User: The target is dUTP diphosphatase: MQREVPMKLSPGAIAPERAHPSDAGADLRALEDHVIDPGFLKLIDTGVALKIPVGCVGLVYARSSMGKIRVTLANGTGVIDSDYRGNIKVMLVNEGNDPFVITKAETKIAQLVIVPIILANFMTLDSKWDDTVRGTGGFGSTGQ

The starting nanobody, numbered sequentially along its chain, is: EVQLVESGGGLVQAGGSLRLSCVASGIDISSHQMAWYRQPPGNERDWVATIKGEITVYADSVKGRFTVSRDNAKNTLYLQMNSLEPEDTATYYCWDREAFIWGQGTLVTVSS

Backbone model:
Amino acid sequence: MQREVPMKLSPGAIAPERAHPSDAGADLRALEDHVIDPGFLKLIDTGVALKIPVGCVGLVYARSSMGKIRVTLANGTGVIDSDYRGNIKVMLVNEGNDPFVITKAETKIAQLVIVPIILANFMTLDSKWDDTVRGTGGFGSTGQ
Amino acid sequence: EVQLVESGGGLVQAGGSLRLSCVASGIDISSHQMAWYRQPPGNERDWVATIKGEITVYADSVKGRFTVSRDNAKNTLYLQMNSLEPEDTATYYCWDREAFIWGQGTLVTVSS
Repeated sequence: MQREVPMKLSPGAIAPERAHPSDAGADLRALEDHVIDPGFLKLIDTGVALKIPVGCVGLVYARSSMGKIRVTLANGTGVIDSDYRGNIKVMLVNEGNDPFVITKAETKIAQLVIVPIILANFMTLDSKWDDTVRGTGGFGSTGQ
Repeated sequence: EVQLVESGGGLVQAGGSLRLSCVASGIDISSHQMAWYRQPPGNERDWVATIKGEITVYADSVKGRFTVSRDNAKNTLYLQMNSLEPEDTATYYCWDREAFIWGQGTLVTVSS
């Protein structure tokens, strides 16, 4: 089921769009041309601002096609809070050996997923901690 | 089968000109970021020029002398090299940054 997310576009910006109707991620495109020299990073404006519903988050992920050409998100995953009204910006790192060229309104620089979240209230527990089969065995533990 | 095939290399006197071609087959390069690299004898492969859409970028050592261009109808990348110097002697390679594919190279020798 789809939900409406109000959107504001800067002049020349392209709305987030799914390549296929069932894709989880909507492509984000650059607002302006950029050239990123090898070893450098740039903050790229998409020209897209969203009114993300309360109880949801916008997650900005790398595209697999960009990883193949050695371009990654410097911050891993972007987190867009429901009360953020600015333009979505993407920080790209060029780990290649030559300049990376971004063409405005064409280059897909990231993808956006809107996800429902729990707004957790963290509390300390006065009582006994629960026992589970996993227990405290994280990080590659094996049960043999 | 996807290939990039360079041609147009050869022997030229200092001050001369050459035009290199890189023909792509099995892939449409018209929207791709394409580049020229060169490898001088006994040295590492160095970036020379990049083209994507209307945007071109050049290494400082070749600015004003070399021009990268493409002909989308022929699926071909070009490098026009003018005012050649002995330091431009190298094997020149075509690179498709998006497909991650190299050509075989074409040798340019500039004699003094």

Model: All structures and outcomes here come from computational prediction, with nothing measured in a lab.

User: The first variant combines I55F and E98W. The binder's I55, in CDR2, rests against target D33 and V101, while its E98, in CDR3, grazes target K68 and I69. Is the pair predicted to be a help, a hindrance or neither?

Model: A large predicted hindrance. No reliable complex emerges. Both mutations add aromatic bulk that may not fit, but their effects cannot be separated here.

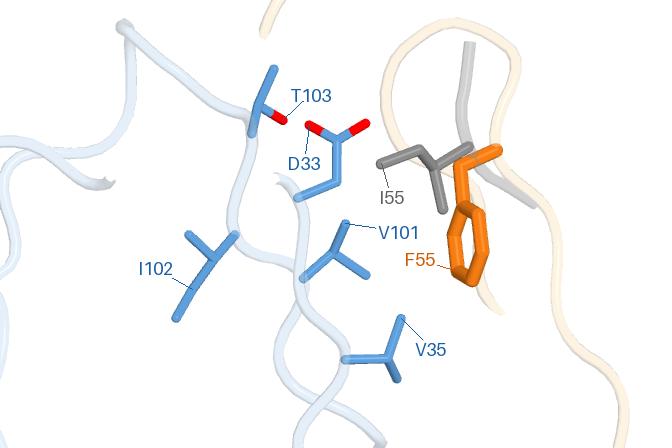
I55F near target D33, V35 and V101, with the old side chain gray, the new one orange and target residues blue. Here and below, any dashes link polar atoms that lie close in one sampled model; the discussion ignores those that don't recur across predictions.

User: Next is V57W, where the CDR2 valine contacts target V35 and P99. How does its predicted binding compare with the incumbent, still the starting design?

Model: It is predicted to bind far more weakly, with no dependable placement on the target. Tryptophan is probably too large for the space that valine occupies.

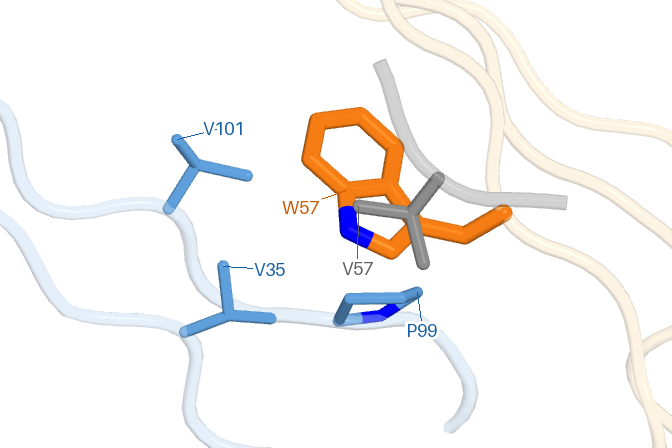
V57W beside target V35, P99 and V101.

User: T50N changes a CDR2 threonine that only brushes target D98, P99 and V101. Is it predicted to bind worse?

Model: Yes, far worse, and the modelled binding position is uncertain. Asparagine replaces a branched, partly nonpolar side chain with a polar amide, which may be costly to bury beside proline and valine.

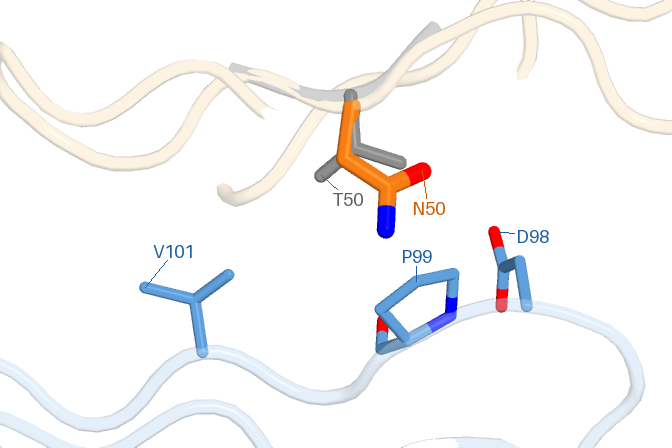
T50N laid onto the earlier design's pose, near target D98, P99 and V101.

User: Does T50I, replacing that same lightly touching threonine, show enhanced predicted affinity?

Model: Yes, the prediction improves, and this becomes the incumbent. I50 sits against target D98 and P99, and the binder's I55 gains contact with target T103. Isoleucine keeps threonine's branching but is longer and nonpolar, so it probably fills a gap that favors hydrocarbon.

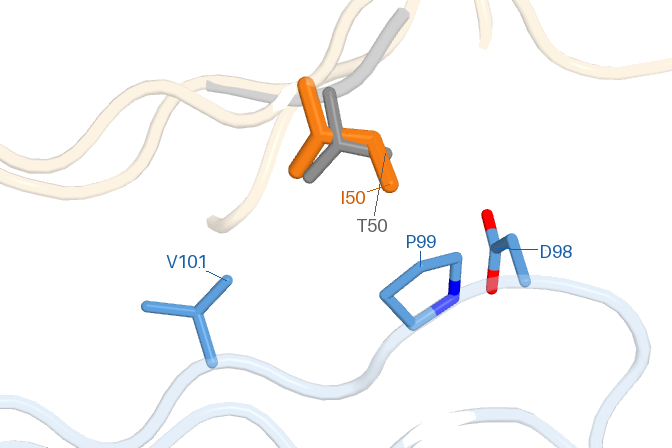
T50I beside target D98, P99 and V101.

User: Now take K52H with F100Y. The binder's K52 contacts target V101 and T103 and hydrogen-bonds to T107 and the V101 backbone. The binder's F100 skims target K68. What is the predicted verdict?

Model: Neither help nor hindrance, so the incumbent stays. H52 touches V101 and keeps a bond to T107, while its backbone bonds to T103. Y100 lies against target K68 and I69. Elsewhere, binder Q33 loses its bond to the target's P99 backbone, and binder R97 its bond to target N94. Gains and losses may cancel.

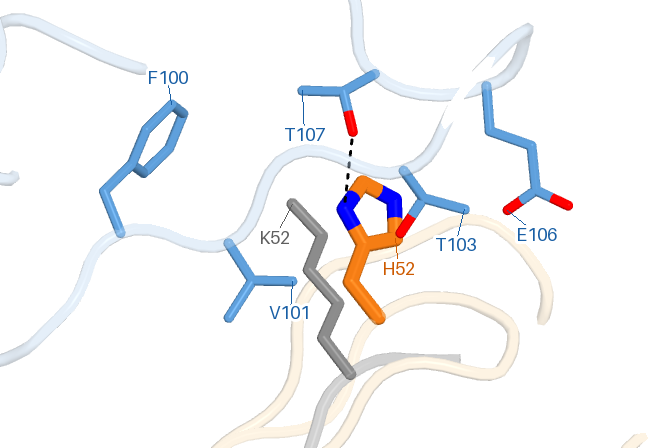
K52H among target V101, T103 and T107.

User: The next pair is Q33Y and I55K. The binder's Q33, in CDR1, hydrogen-bonds to the backbone of target P99 and V101, and its I55 touches target D33, V101 and T103. How does predicted binding compare?

Model: It comes out far weaker, without a trustworthy complex. Tyrosine cannot reproduce glutamine's amide bonds, and lysine brings charge to a partly nonpolar patch. Either could be responsible.

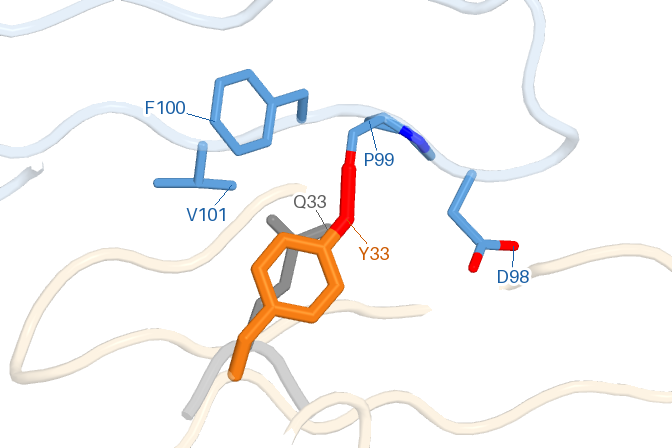
Q33Y near target P99, F100 and V101.

User: G53F adds a ring at a CDR2 glycine with no lasting target contact. Is the prediction worse?

Model: No, it is about equivalent, and the incumbent stays. F53 reaches target T103 and E106, and binder K52 forms a salt bridge with E106, but binder I55 loses T103. There seems to be room for the ring, without a net benefit.

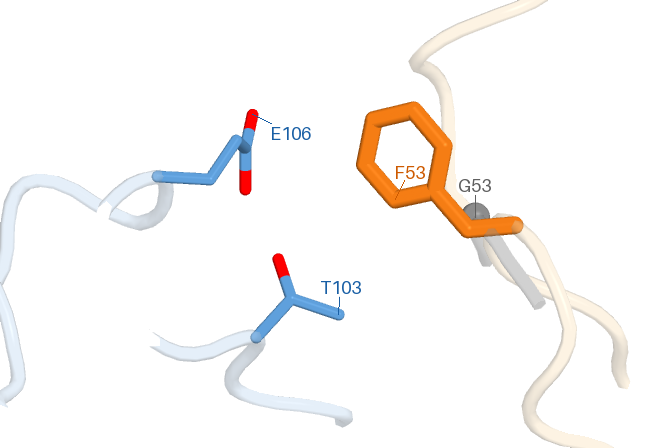
G53F beside target T103 and E106.

User: Q33E alters the glutamine that bonds to the target's P99 and V101 backbone. Is predicted affinity enhanced?

Model: No, it is greatly diminished, and no convincing arrangement appears. Glutamate has nearly the same shape but cannot donate hydrogen bonds to backbone carbonyls. Its negative charge would also sit near target D98, so chemistry is a likelier problem than size.

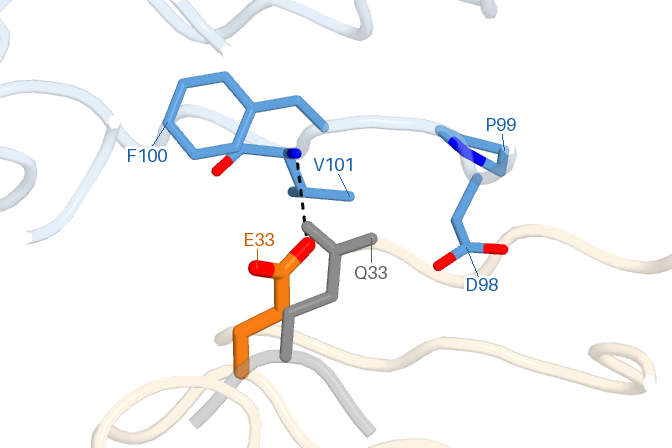
Q33E near target D98, P99 and V101.

User: What about I50T with K52D? The binder's I50 contacts target D98 and P99, and its K52 engages target V101, T103 and T107. Help, hindrance or neither in the prediction?

Model: A major hindrance, with the predicted docking left unresolved. I50T undoes the earlier gain, yet the starting design docked with threonine there. That casts suspicion on the short, acidic D52 near target E106, although K52D is not tested alone.

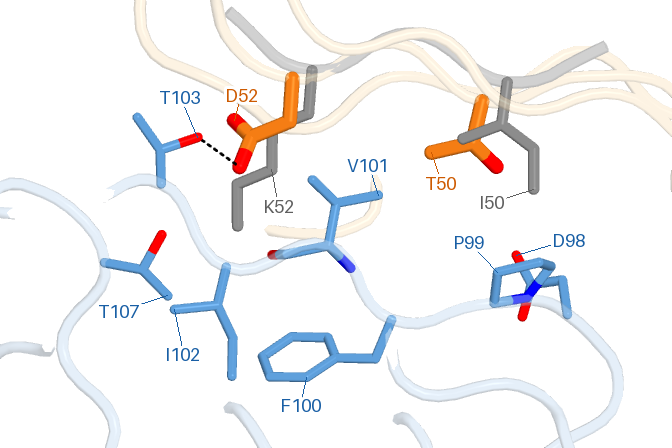
K52D and I50T near target D98, P99, V101, T103 and T107.

User: E54G removes a CDR2 side chain that makes no persistent contact with the target. How does it compare?

Model: It is predicted to bind about as the incumbent does, so it is not kept. G54 also stays clear of the target, suggesting that this side chain contributes little.

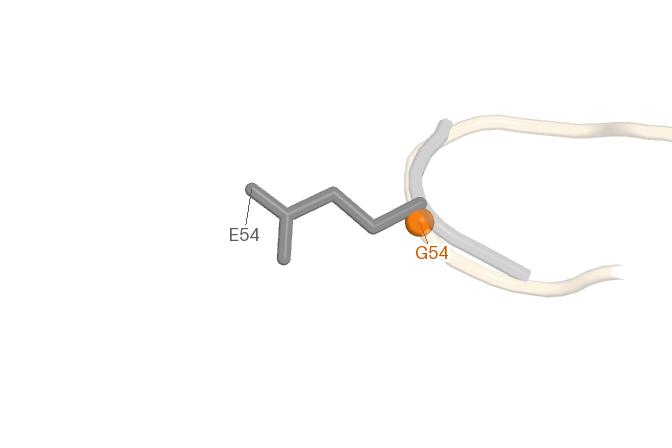
E54G, with no target residue close enough to be drawn.

User: R97I replaces the CDR3 arginine that forms a salt bridge with target D98, hydrogen-bonds to target N94 and leans on target F100. Is predicted binding worse?

Model: Yes, much worse. I97 touches target I69, and the binder's V57 and F100 pick up target P99 and K68, respectively. Those contacts apparently cannot compensate for losing the positive charge paired with D98.

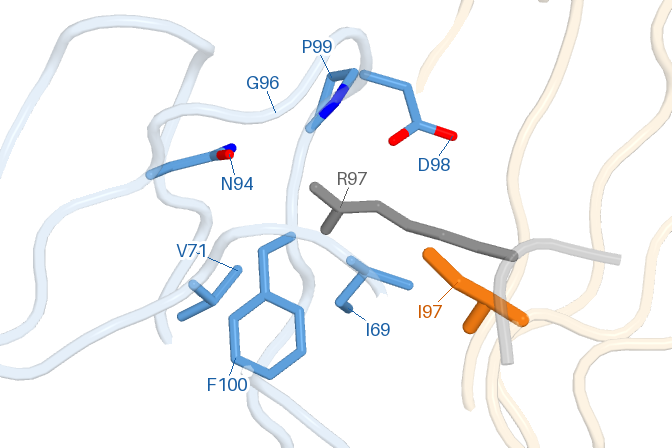
R97I among target I69, N94, D98 and F100.

User: Then comes K52H with R97M, replacing the lysine along target V101, T103 and T107 and the arginine paired with target D98. Is affinity predicted to be enhanced?

Model: No, it falls sharply, and the complex cannot be placed with confidence. H52 was tolerated alongside F100Y, so the uncharged methionine is the likelier cause, though this pair does not prove it.

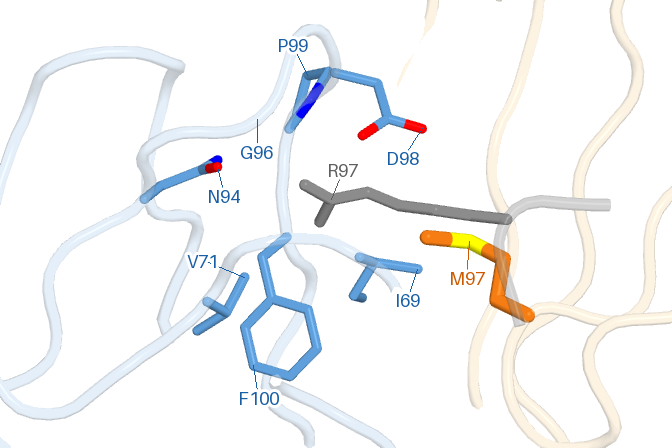
R97M near target I69, N94, D98 and F100.

User: Now I55F comes alone, at the isoleucine touching target D33, V101 and T103. What is the predicted verdict?

Model: A hindrance, though milder than the prediction for I55F with E98W. F55 keeps V101 and reaches target V35 but gives up D33 and T103, and binder K52 also loses T103. The flat ring seems to fit this surface less well than branched isoleucine.

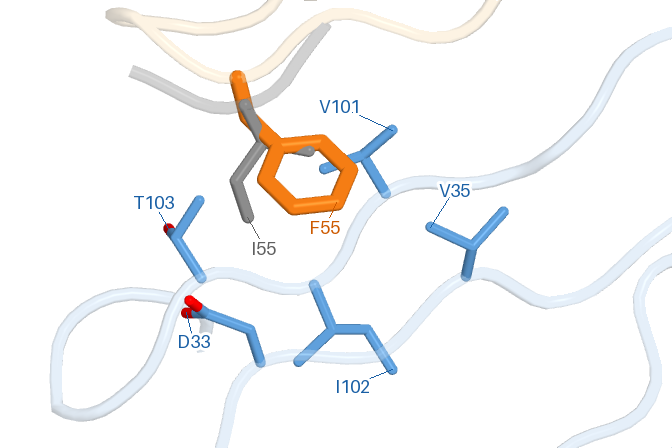
I55F among target D33, V35, V101 and T103.

User: V57F changes the valine that, in the incumbent, contacts target V35. How does predicted binding compare?

Model: It is far weaker, with no settled binding mode. Phenylalanine is smaller than tryptophan yet also fares badly, which suggests too little room here for an aromatic ring.

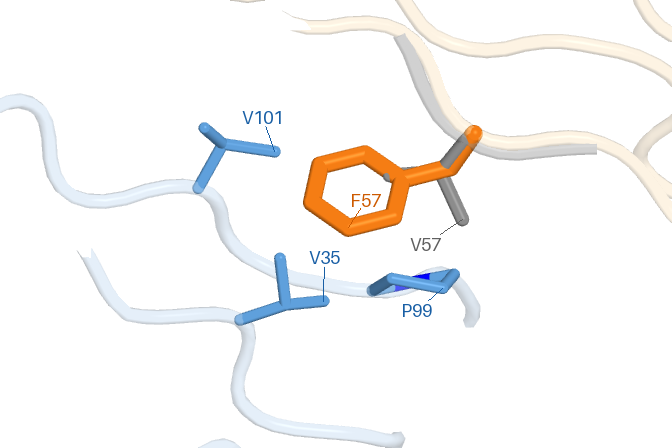
V57F laid onto the earlier design's pose, near target V35, P99 and V101.

User: V57W with R97N replaces both the valine against target V35 and the arginine engaging target N94, D98 and F100. Is it predicted to be worse?

Model: Yes, by a wide margin, and no credible complex forms. V57W was already damaging alone, so this says little about N97, although asparagine cannot form the salt bridge.

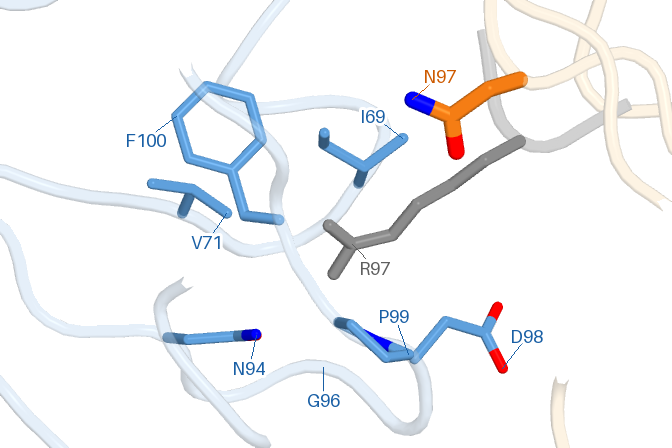
R97N near target N94, D98 and F100.

User: R97K acts alone on that arginine, with its contacts to target N94, D98 and F100. Does predicted affinity rise?

Model: Yes, it is enhanced, and R97K joins T50I in the incumbent. K97 keeps the D98 salt bridge and contacts target I69, giving up N94 and F100. Binder K52 gains a salt bridge with target E106 and the binder's F100 meets target K68, while binder I55 loses T103. Lysine may supply the charge in a slimmer shape that lets the surrounding loops settle.

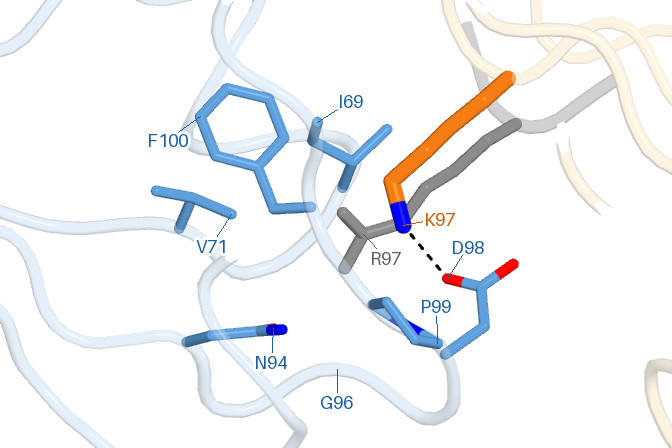
R97K among target I69, N94, D98 and F100.

User: Consider K52P with W95E. The binder's K52 now engages target V101, T103, E106 and T107, and its W95, in CDR3, lightly touches target D98. Help, hindrance or neither?

Model: A severe predicted hindrance, with the binder's position in doubt. Proline removes lysine's polar bonds and may distort CDR2, while glutamate puts negative charge near D98. The blame cannot be assigned to either alone.

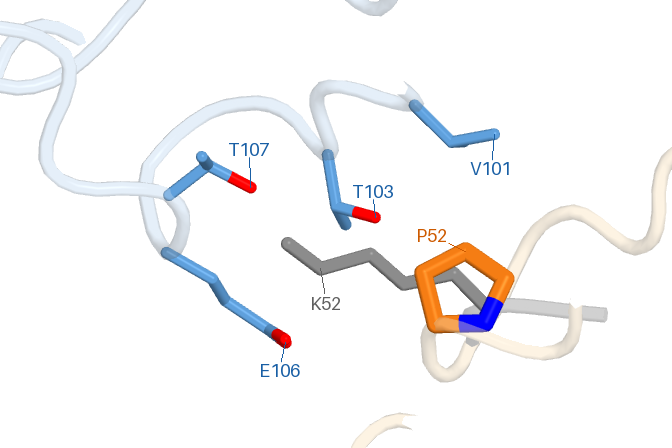
K52P near target V101, T103, E106 and T107.

User: K52H with G53F replaces that same lysine, including its salt bridge to target E106, and the glycine that now grazes target T103. How does predicted binding compare?

Model: It is predicted to be tighter, and both mutations are kept. H52 contacts target V101 and hydrogen-bonds to T103, while F53 covers T103 and E106, though the salt bridge and the T107 bond are gone. Binder I55 regains T103 and binder W95 reaches target I69. Binder Q33 gains contact with target F100 but loses its bond to the P99 backbone.

Both mutations appeared earlier in variants that brought no gain. They may complement each other or depend on K97, so neither gets sole credit.

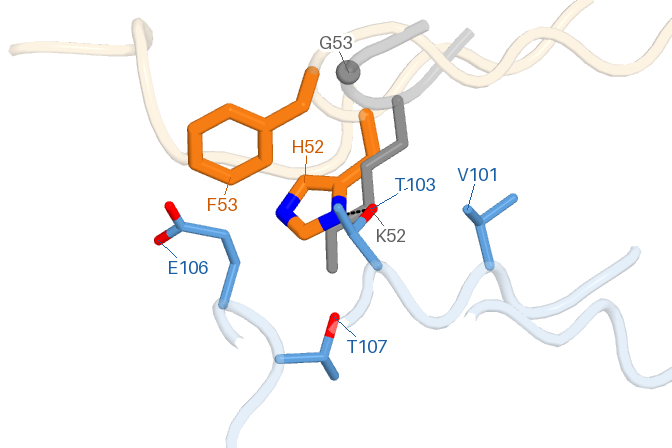
K52H and G53F beside target V101, T103 and E106.

User: Which design is best overall, and what does this target want from a binder?

Model: That last variant, carrying T50I, K52H, G53F and R97K, is predicted to bind far better than the start, with a confidently modelled interface.

Its sequence is: EVQLVESGGGLVQAGGSLRLSCVASGIDISSHQMAWYRQPPGNERDWVAIIHFEITVYADSVKGRFTVSRDNAKNTLYLQMNSLEPEDTATYYCWDKEAFIWGQGTLVTVSS

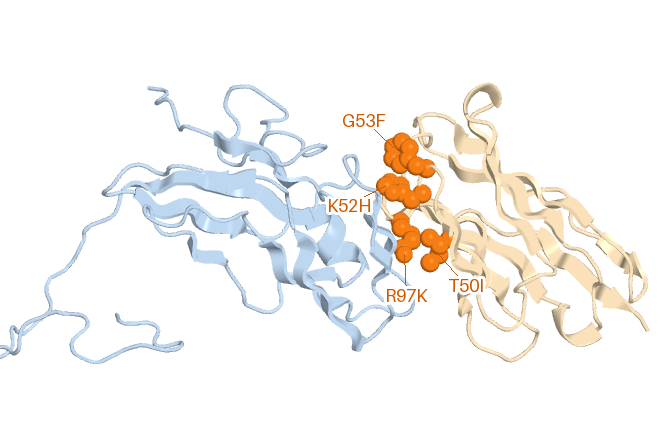
The final complex, with the target pale blue, the binder pale orange and side chains that differ from the start as orange spheres.

The predictions favor a binder that grips the target's loop at D98 and P99 and the following strand through T103. Target D98 wants a positive partner at binder position 97, with lysine preferred over arginine, supported by a hydrogen bond from framework Y37 and contact from W47. Binder position 33 favors glutamine, whose amide bonds to the target's V101 backbone.

Branched, nonpolar side chains suit binder positions 50, 55 and 57: isoleucine against target D98 and P99, isoleucine against D33, V101 and T103, and valine against V35 and P99. Binder H52 and F53 are favored together around target T103, while the binder's W95 contacts target I69 and its F100 contacts K68 and I69. Position 54 appears to matter little.

The predictions argue against aromatic rings at binder positions 55 and 57, a polar amide at 50, an acid at 33 and loss of the positive charge at 97. Aspartate or proline at 52 also looks risky, though each is seen only alongside another mutation.